Client: The target is the fimbrial protein SthA from Enterobacteriaceae: MKVNLLNGSVVVLLASLGSVTQATAANNEVTFVGSVLDTACTVTVNNGQSTVELGGTLKSDLAAQGDTGAPKTFSILLSGCPTDGPTAAYIKFSGETDGNNTYFKNTATSSAATNVAVLIKQGEHTVEVNDGNAAIMLPSAGGDVNVDYTAQLVATATGATKGAVSSTLTYNVSYQ

The starting nanobody, numbered sequentially along its chain, is: EVQLVESGGGLVQAGGSLRLSCVASGITLDGNVLAWYRQPPGNERDWVATILYDETRYADSVKGRFTVSRDNAKNTLYLQMNSLEPEDTATYYCWDLRYEIWGQGTLVTVSS

The two are predicted to dock like this:
């Protein structure tokens, strides 16, 4: 029997001890898991809302490279964390970069602002694009932890222009 | 090469103080969960303190006597140890949780 091994499966052996053995990969499913923990937290970003609205920022507030607009807070809730689980969660925000991995690129396609990107912070810590350096220390007694982030417009060069700003991020959580 | 290097250990009388340093190279400590551990002679490595940003946690045996801190500009983790007791005698290690690396350790001996 030729059986693909894409699944975790139970092999049924012959009850008779003749020389014939059939290996069956019942349920031939392979689950790709980088790390299997006894338990993991449930992750809720921005109270389940998919969009963070940054509001308007005056062009004059973005005159020089590194100038920022008003920060807008969003949160990540880790709920149901185990009592004997991992010490920390590492959150990797992924997206397109603007020049380096400090800023999330403006990917607006219509009437886009130029020389403007999105900066994300956790407190004073800059959250880098495609880097899992946004750590959250999990509660030692288990339960829930809520972590606030800020997002804001940032000038990537002198001469930011008016226009739309949009950036699409994905996130992955790993536990250690 | 990624390294953590501890220093500041030595011999001190009971009731004294020491400040340990852990300098990182090849990695940036900012944003990582950092910890101090200690290994008393003939014993297993015990957790001492943990820091992430301004959030700190301490083992009960050191609360009120030890303070963990960091200086991101120097890429350095510190452990200020006050009111030392002979039971604090150990090799002290710093630990970076994200990279799962240890330093080589620094010996602290507290004499009575």
């Amino acid at each position: 029997m030729k059986v693909n091994l894409l699944n975790g499966s139970v092999v049924v052996l012959l009850a008779s001890l003749g020389s014939v053995t059939q290996a069956t990969a019942a349920n031939n499913e392979v689950t790709f898991v980088g790390s299997v923990l006894d338990t993991a937290c449930t992750v809720t970003v921005n109270n389940g809302q998919s969009t963070v609205e940054l509001g308007g920022t005056l062009k004059s507030d973005l005159a020089a490279q590194g100038d920022t607009g008003a920060p807008k807070t969003f949160s990540i809730l880790l709920s149901g964390c185990p009592t004997d689980g991992p010490t920390a969660a590492y959150i990797k925000f992924s997206g397109e970069t603007d020049g380096n991995n400090t800023y999330f690129k403006n990917t607006a396609t219509s009437s886009a602002a130029t020389n403007v990107a999105v900066l994300i912070k956790q407190g004073e810590h800059t959250v880098e694009v495609n880097d899992g350096n946004a750590a959250i220390m999990l509660p030692s007694a288990g339960g829930d932890v809520n972590v606030d982030y800020t997002a804001q417009l940032v000038a990537t060069a002198t001469g930011a222009t008016k226009g739309a700003v949009s950036s699409t991020l994905t996130y992955n959580v790993s536990y250690q | 090469e990624v390294q953590l290097v501890e220093s500041g250990g030595g011999l001190v009388q009971a009731g004294g103080s020491l400040r340990l340093s852990c300098v990182a190279s090849g990695i940036t400590l900012d944003g990582n969960v950092l910890a101090w551990y200690r290994q008393p002679p003939g014993n297993e490595r015990d957790w001492v303190a943990t820091i992430l940003y301004d959030e700190t946690r301490y083992a009960d045996s050191v609360k009120g006597r030890f303070t963990v801190s960091r200086d991101n500009a120097k890429n350095t983790l510190y452990l200020q140890m006050n009111s030392l007791e002979p039971e604090d005698t150990a090799t002290y290690y710093c630990w970076d949780l994200r990279y799962e690396i240890w330093g080589q350790g620094t010996l602290v001996t507290v004499s009575s």

Consultant: Every structure and binding effect here is computed rather than measured.

Client: Can Y53N/L97Q in the nanobody be regarded as beneficial for engaging SthA?

Consultant: No, it is predicted to be detrimental. Amides replace a CDR2 ring and a CDR3 leucine, but neither design docks reliably, so contacts cannot explain the loss. The starting design stays as the parent, the best so far.

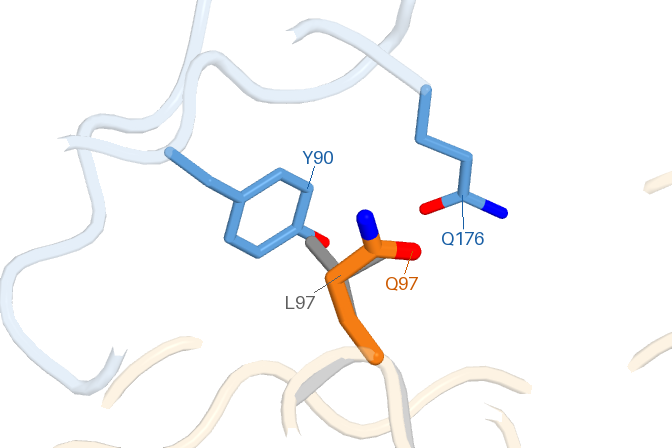
L97Q near target Y90 and Q176, with the old binder overlaid on the new pose, the old side chain gray, the new one orange and target residues blue. Each close-up shows one of several predicted models, with close polar atoms joined by dashes; a bond that most other predictions lack is treated as absent in the text.

Client: Tell me plainly whether N32R helps or harms binding.

Consultant: It helps, by prediction. The nanobody now has a credible placement, with R32 in CDR1 resting against target N133, perhaps thanks to arginine's longer reach. This becomes the parent.

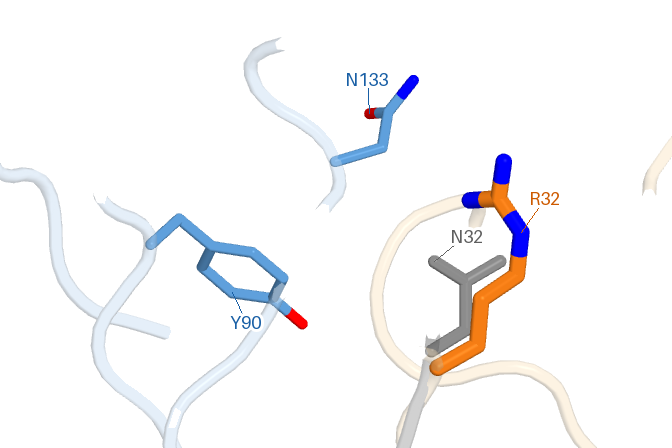
N32R with target Y90 and N133.

Client: Would the T50Y variant outcompete the parent?

Consultant: Plausibly not; they are modelled as about evenly matched. In CDR2, T50 only grazes target M137. The tyrosine instead meets target T87, and binder R98 gains a hydrogen bond to target S174, yet neither brings a clear advantage. T50 stays.

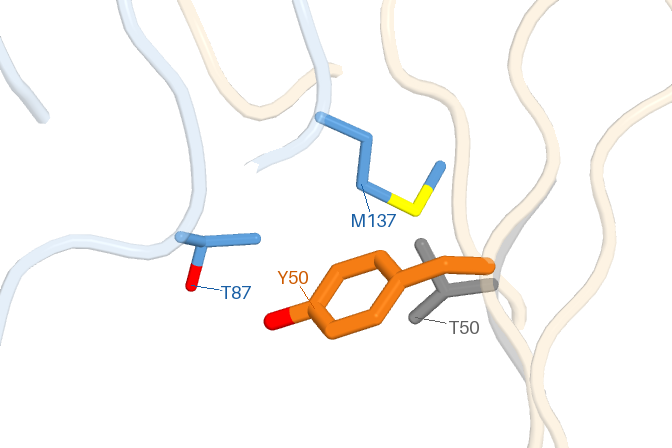
T50Y with target T87 and M137.

Client: Does Y53S/L97I undermine what the parent does well?

Consultant: Yes, predicted binding falls sharply. The parent's Y53 lies against target H125, while its L97 contacts target T87 and Q176 and hydrogen-bonds through its backbone to the latter. The variant has no dependable placement and is dropped. The missing ring or isoleucine's branching near the backbone could be responsible.

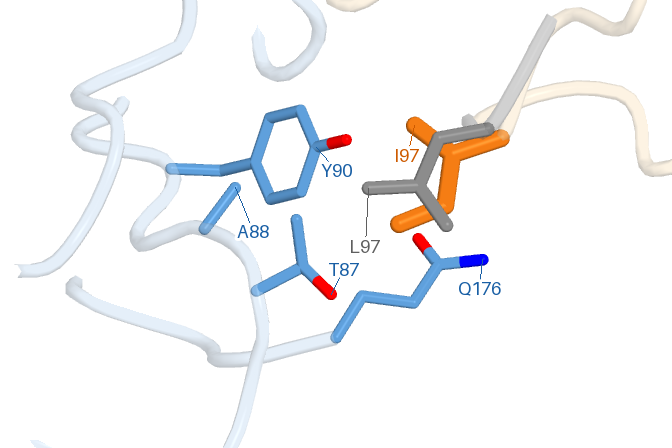
L97I overlaid on the parent's pose, with target T87, A88, Y90 and Q176.

Client: Should L97Q alone be avoided?

Consultant: In this parent, yes: computed binding drops. Leucine's fit against target T87 and Q176 gives way to uncertain docking. Glutamine may not find enough hydrogen bonds here to repay the loss of nonpolar contact. The parent keeps L97.

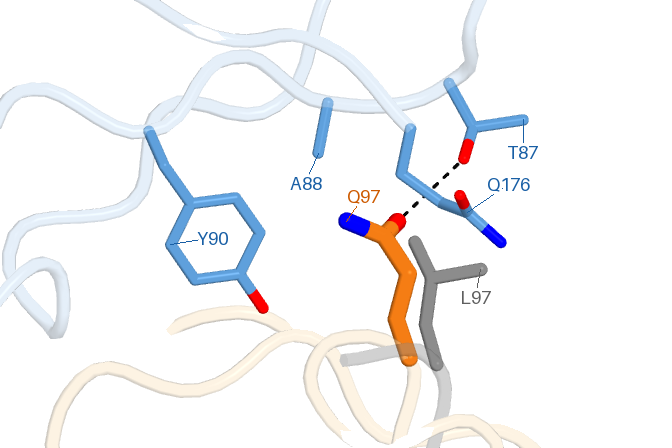
L97Q with target T87, A88, Y90 and Q176.

Client: Can T50A be regarded as beneficial?

Consultant: No, it is predicted to be very detrimental, so T50 remains. The variant cannot be placed reliably, which threonine's faint contact with target M137 hardly explains. Since tyrosine is tolerated, alanine may be too small to support this part of CDR2.

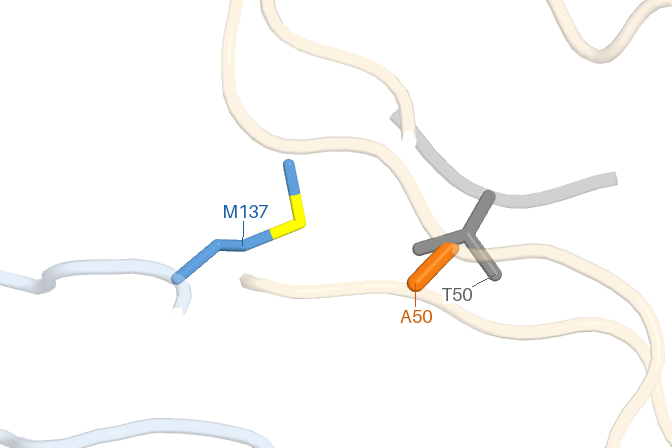
T50A with target M137.

Client: Plainly, does R57G/R98S help or harm?

Consultant: It harms predicted binding greatly. R57 in CDR2 leans on target M137 and hydrogen-bonds to the backbone of target L138. R98 in CDR3 lies against target Y90 and hydrogen-bonds to the target's N133, Q176 and G132 backbone. Glycine and serine lack that reach, and no clear binding mode survives. This round cannot divide the blame; both arginines stay.

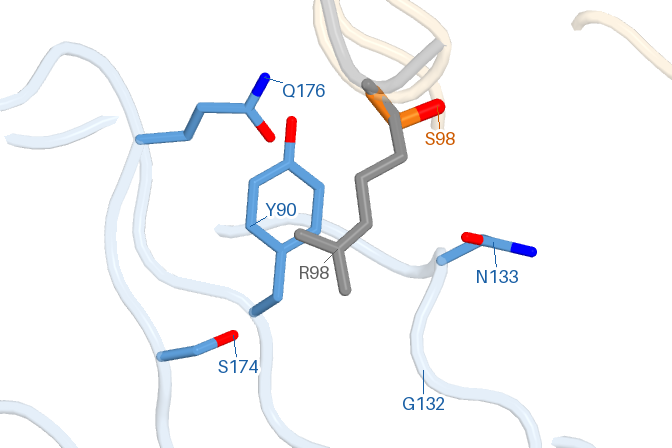
R98S overlaid on the parent's pose, with target Y90, G132, N133, S174 and Q176.

Client: Would V33I/L97Q outcompete the parent?

Consultant: Plausibly yes, by a wide predicted margin. In CDR1, V33 only brushes target T87, A88 and A135, whereas the larger I33 nestles against target A135 and M137. Q97 keeps leucine's backbone bond to target Q176, rests on target Y90, and adds hydrogen bonds to the target's T87, Y90 and Q176 backbone. Binder Y53 also gains one to target Q122. Binder G31 and E100 lose bonds to target A135 and Q176 respectively, and binder R32 loses its contact with target N133.

L97Q alone is unfavorable, so V33I makes the difference when glutamine is present, perhaps by seating the nanobody where the amide can find partners. V33I alone is untested. Both replacements carry forward.

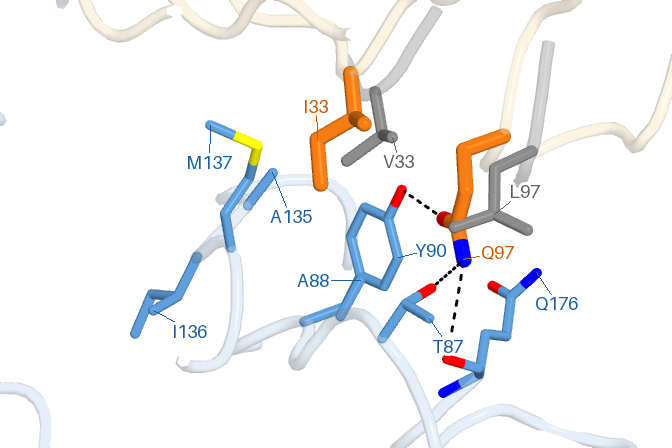
V33I/L97Q with target T87, A88, Y90, A135, I136, M137 and Q176.

Client: Does R98K undermine this new parent?

Consultant: Yes, modelled binding weakens. Lysine still reaches target Y90 and N133 but loses the side-chain bonds to target G132 and Q176, probably because one amino group cannot bridge partners as arginine's broad guanidinium does. Binder I33 gains contact with target A88, but binder Y53 and Q97 lose bonds to target Q122 and Q176 respectively. R98 stays.

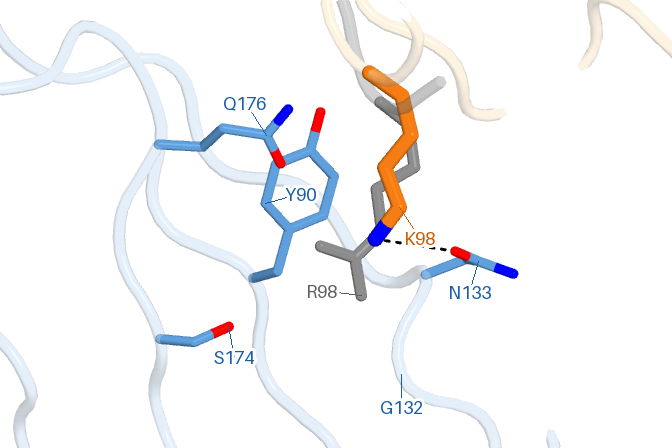
R98K with target Y90, G132, N133, S174 and Q176.

Client: Should R57F be avoided?

Consultant: Yes, expected binding drops steeply, and docking becomes uncertain. R57 lies along target M137 and now hydrogen-bonds to the target backbone at both M137 and L138. Phenylalanine could suit methionine but cannot donate those bonds, which likely explains the loss. R57 stays.

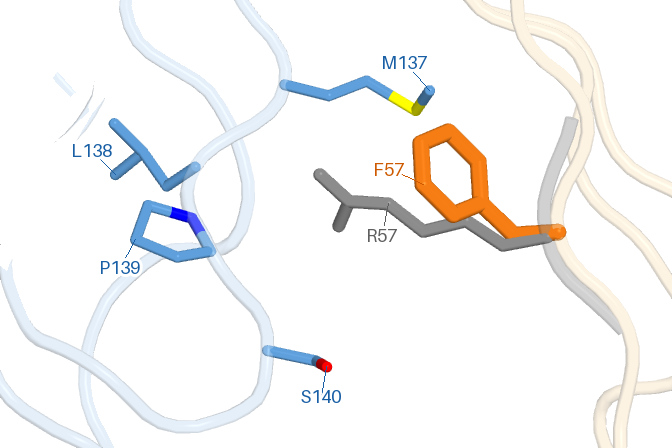
R57F overlaid on the parent's pose, with target M137, L138, P139 and S140.

Client: Can G31F/R57Y be considered beneficial?

Consultant: No, it is predicted to be strongly detrimental and is discarded. G31 in CDR1 skims target N133 and A135, where a ring might crowd, and tyrosine probably cannot reproduce R57's bonds to the target backbone. With paired replacements and no trustworthy placement, the cause stays unresolved.

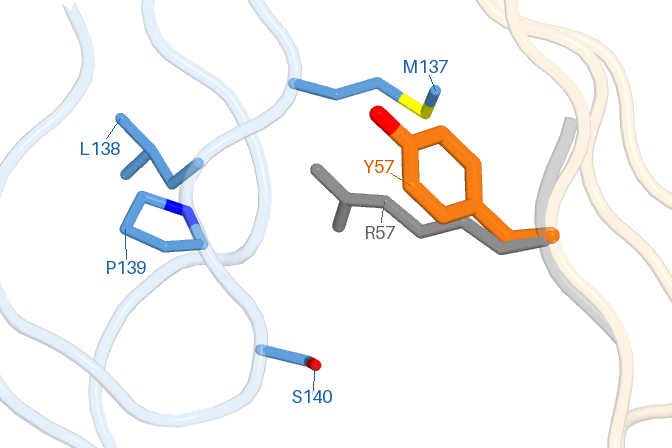
R57Y overlaid on the parent's pose, with target M137, L138, P139 and S140.

Client: Tell me plainly whether Y53K helps or harms.

Consultant: It harms computed binding badly. Y53 sits against target Q122 and H125 and hydrogen-bonds to the former; with lysine, no convincing arrangement emerges. A flexible, charged chain seems a poor substitute for a flat ring. The parent stands.

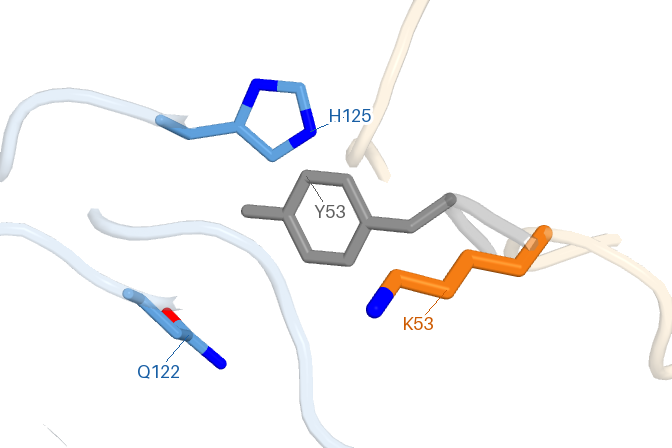
Y53K with target Q122 and H125.

Client: Would R98L outcompete the parent?

Consultant: No, the prediction is that it would lose. Leucine contacts target Y90 and N133 and keeps the backbone bond to target Q176, but its side chain cannot hydrogen-bond. Binder Q97 also loses its bonds to target T87 and the Q176 backbone. Nonpolar contact alone appears insufficient, so R98 remains.

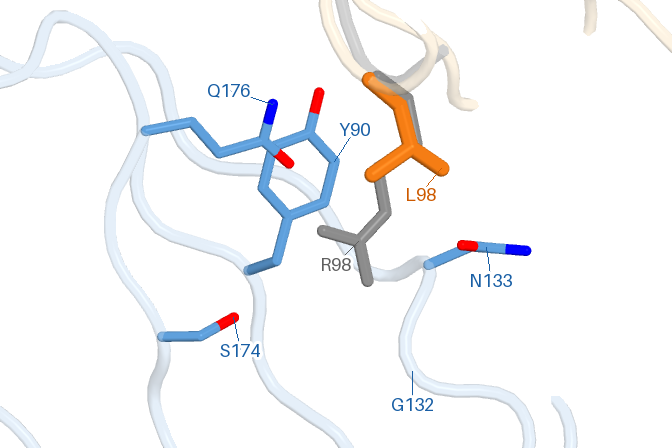
R98L with target Y90, G132, N133, S174 and Q176.

Client: Does E55Q undermine the parent?

Consultant: No, it is expected to keep pace. Either residue at this CDR2 position rests on target M137, suggesting that the charge matters little. E55 is retained.

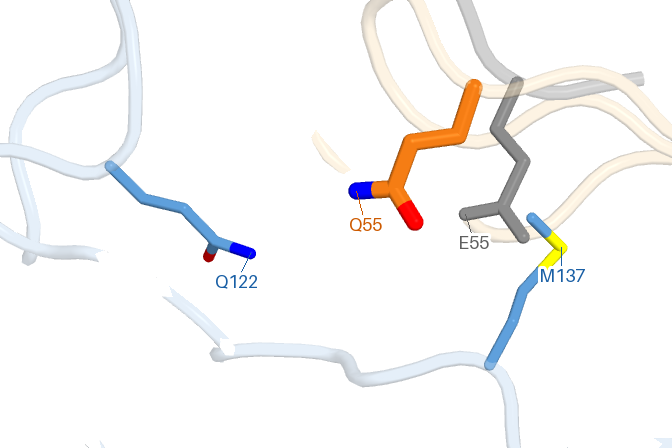
E55Q with target Q122 and M137.

Client: Should I33V/E55F be avoided?

Consultant: Yes, predicted binding plunges. The parent's I33 meets target A135 and M137, and its E55 also meets that methionine, whereas the variant finds no reliable seat. It restores the unfavorable pairing of binder V33 and Q97, though the bulky phenylalanine may contribute. Neither replacement is kept.

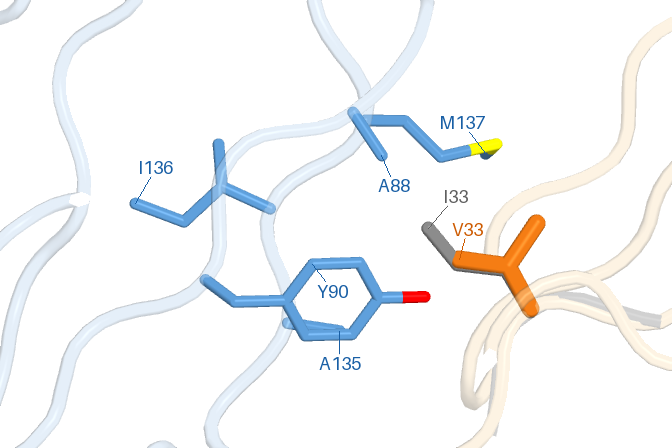
I33V overlaid on the parent's pose, with target A88, Y90, A135, I136 and M137.

Client: Can Y53F be regarded as beneficial?

Consultant: Yes, it is predicted to be beneficial. The ring stays against target Q122 and H125 while giving up the hydrogen bond, and binder D30 in CDR1 gains contact with that histidine. The hydroxyl appears dispensable, perhaps because its bond does not repay the cost of shedding water. This becomes the parent.

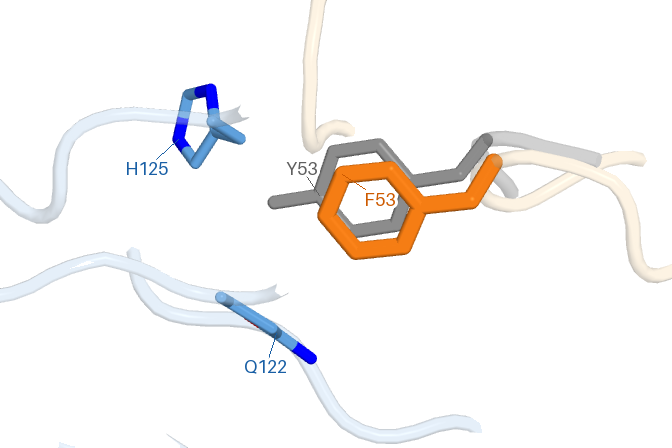
Y53F with target Q122 and H125.

Client: Plainly, does Q97I help or harm?

Consultant: It harms modelled binding severely. Q97 hydrogen-bonds to target T87, Y90 and Q176, whereas isoleucine leaves the placement in doubt. Its branched, nonpolar side chain presumably cannot sustain that network. Q97 stays.

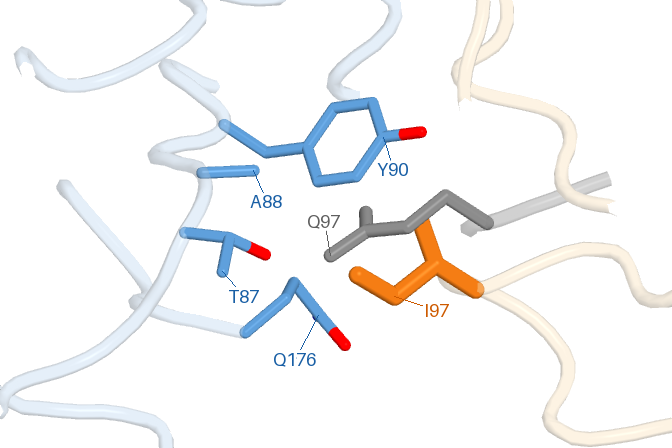
Q97I with target T87, A88, Y90 and Q176.

Client: Which design comes out best overall?

Consultant: N32R/V33I/Y53F/L97Q, which has a confidently modelled interface and is predicted to bind far better than the start: EVQLVESGGGLVQAGGSLRLSCVASGITLDGRILAWYRQPPGNERDWVATILFDETRYADSVKGRFTVSRDNAKNTLYLQMNSLEPEDTATYYCWDQRYEIWGQGTLVTVSS

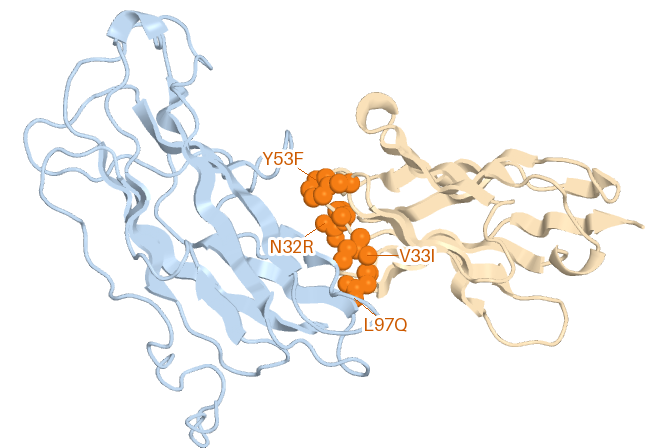
The final complex, with the target pale blue, the binder pale orange and side chains that differ from the start as orange spheres.

Client: What does SthA want from a binder?

Consultant: The predictions favor hydrogen bonding from CDR3 beside a snug nonpolar patch. Binder Q97 offers an amide to target T87 and Y90, while binder R98 bridges target G132, N133 and Q176. Binder I33 and L52 cover the target strand from A135 to M137, with binder T50 and E55 also flanking the methionine. They also favor arginine at binder position 57 for the target backbone at L138, and phenylalanine at binder position 53 against target Q122 and H125. Binder R32 helps early, although its contact does not persist.

They disfavor replacing binder R57 or R98, shrinking binder T50 to alanine, trading the ring at 53 for lysine, or putting isoleucine at 97. Context matters too: binder Q97 is favored alongside I33, but not alongside V33.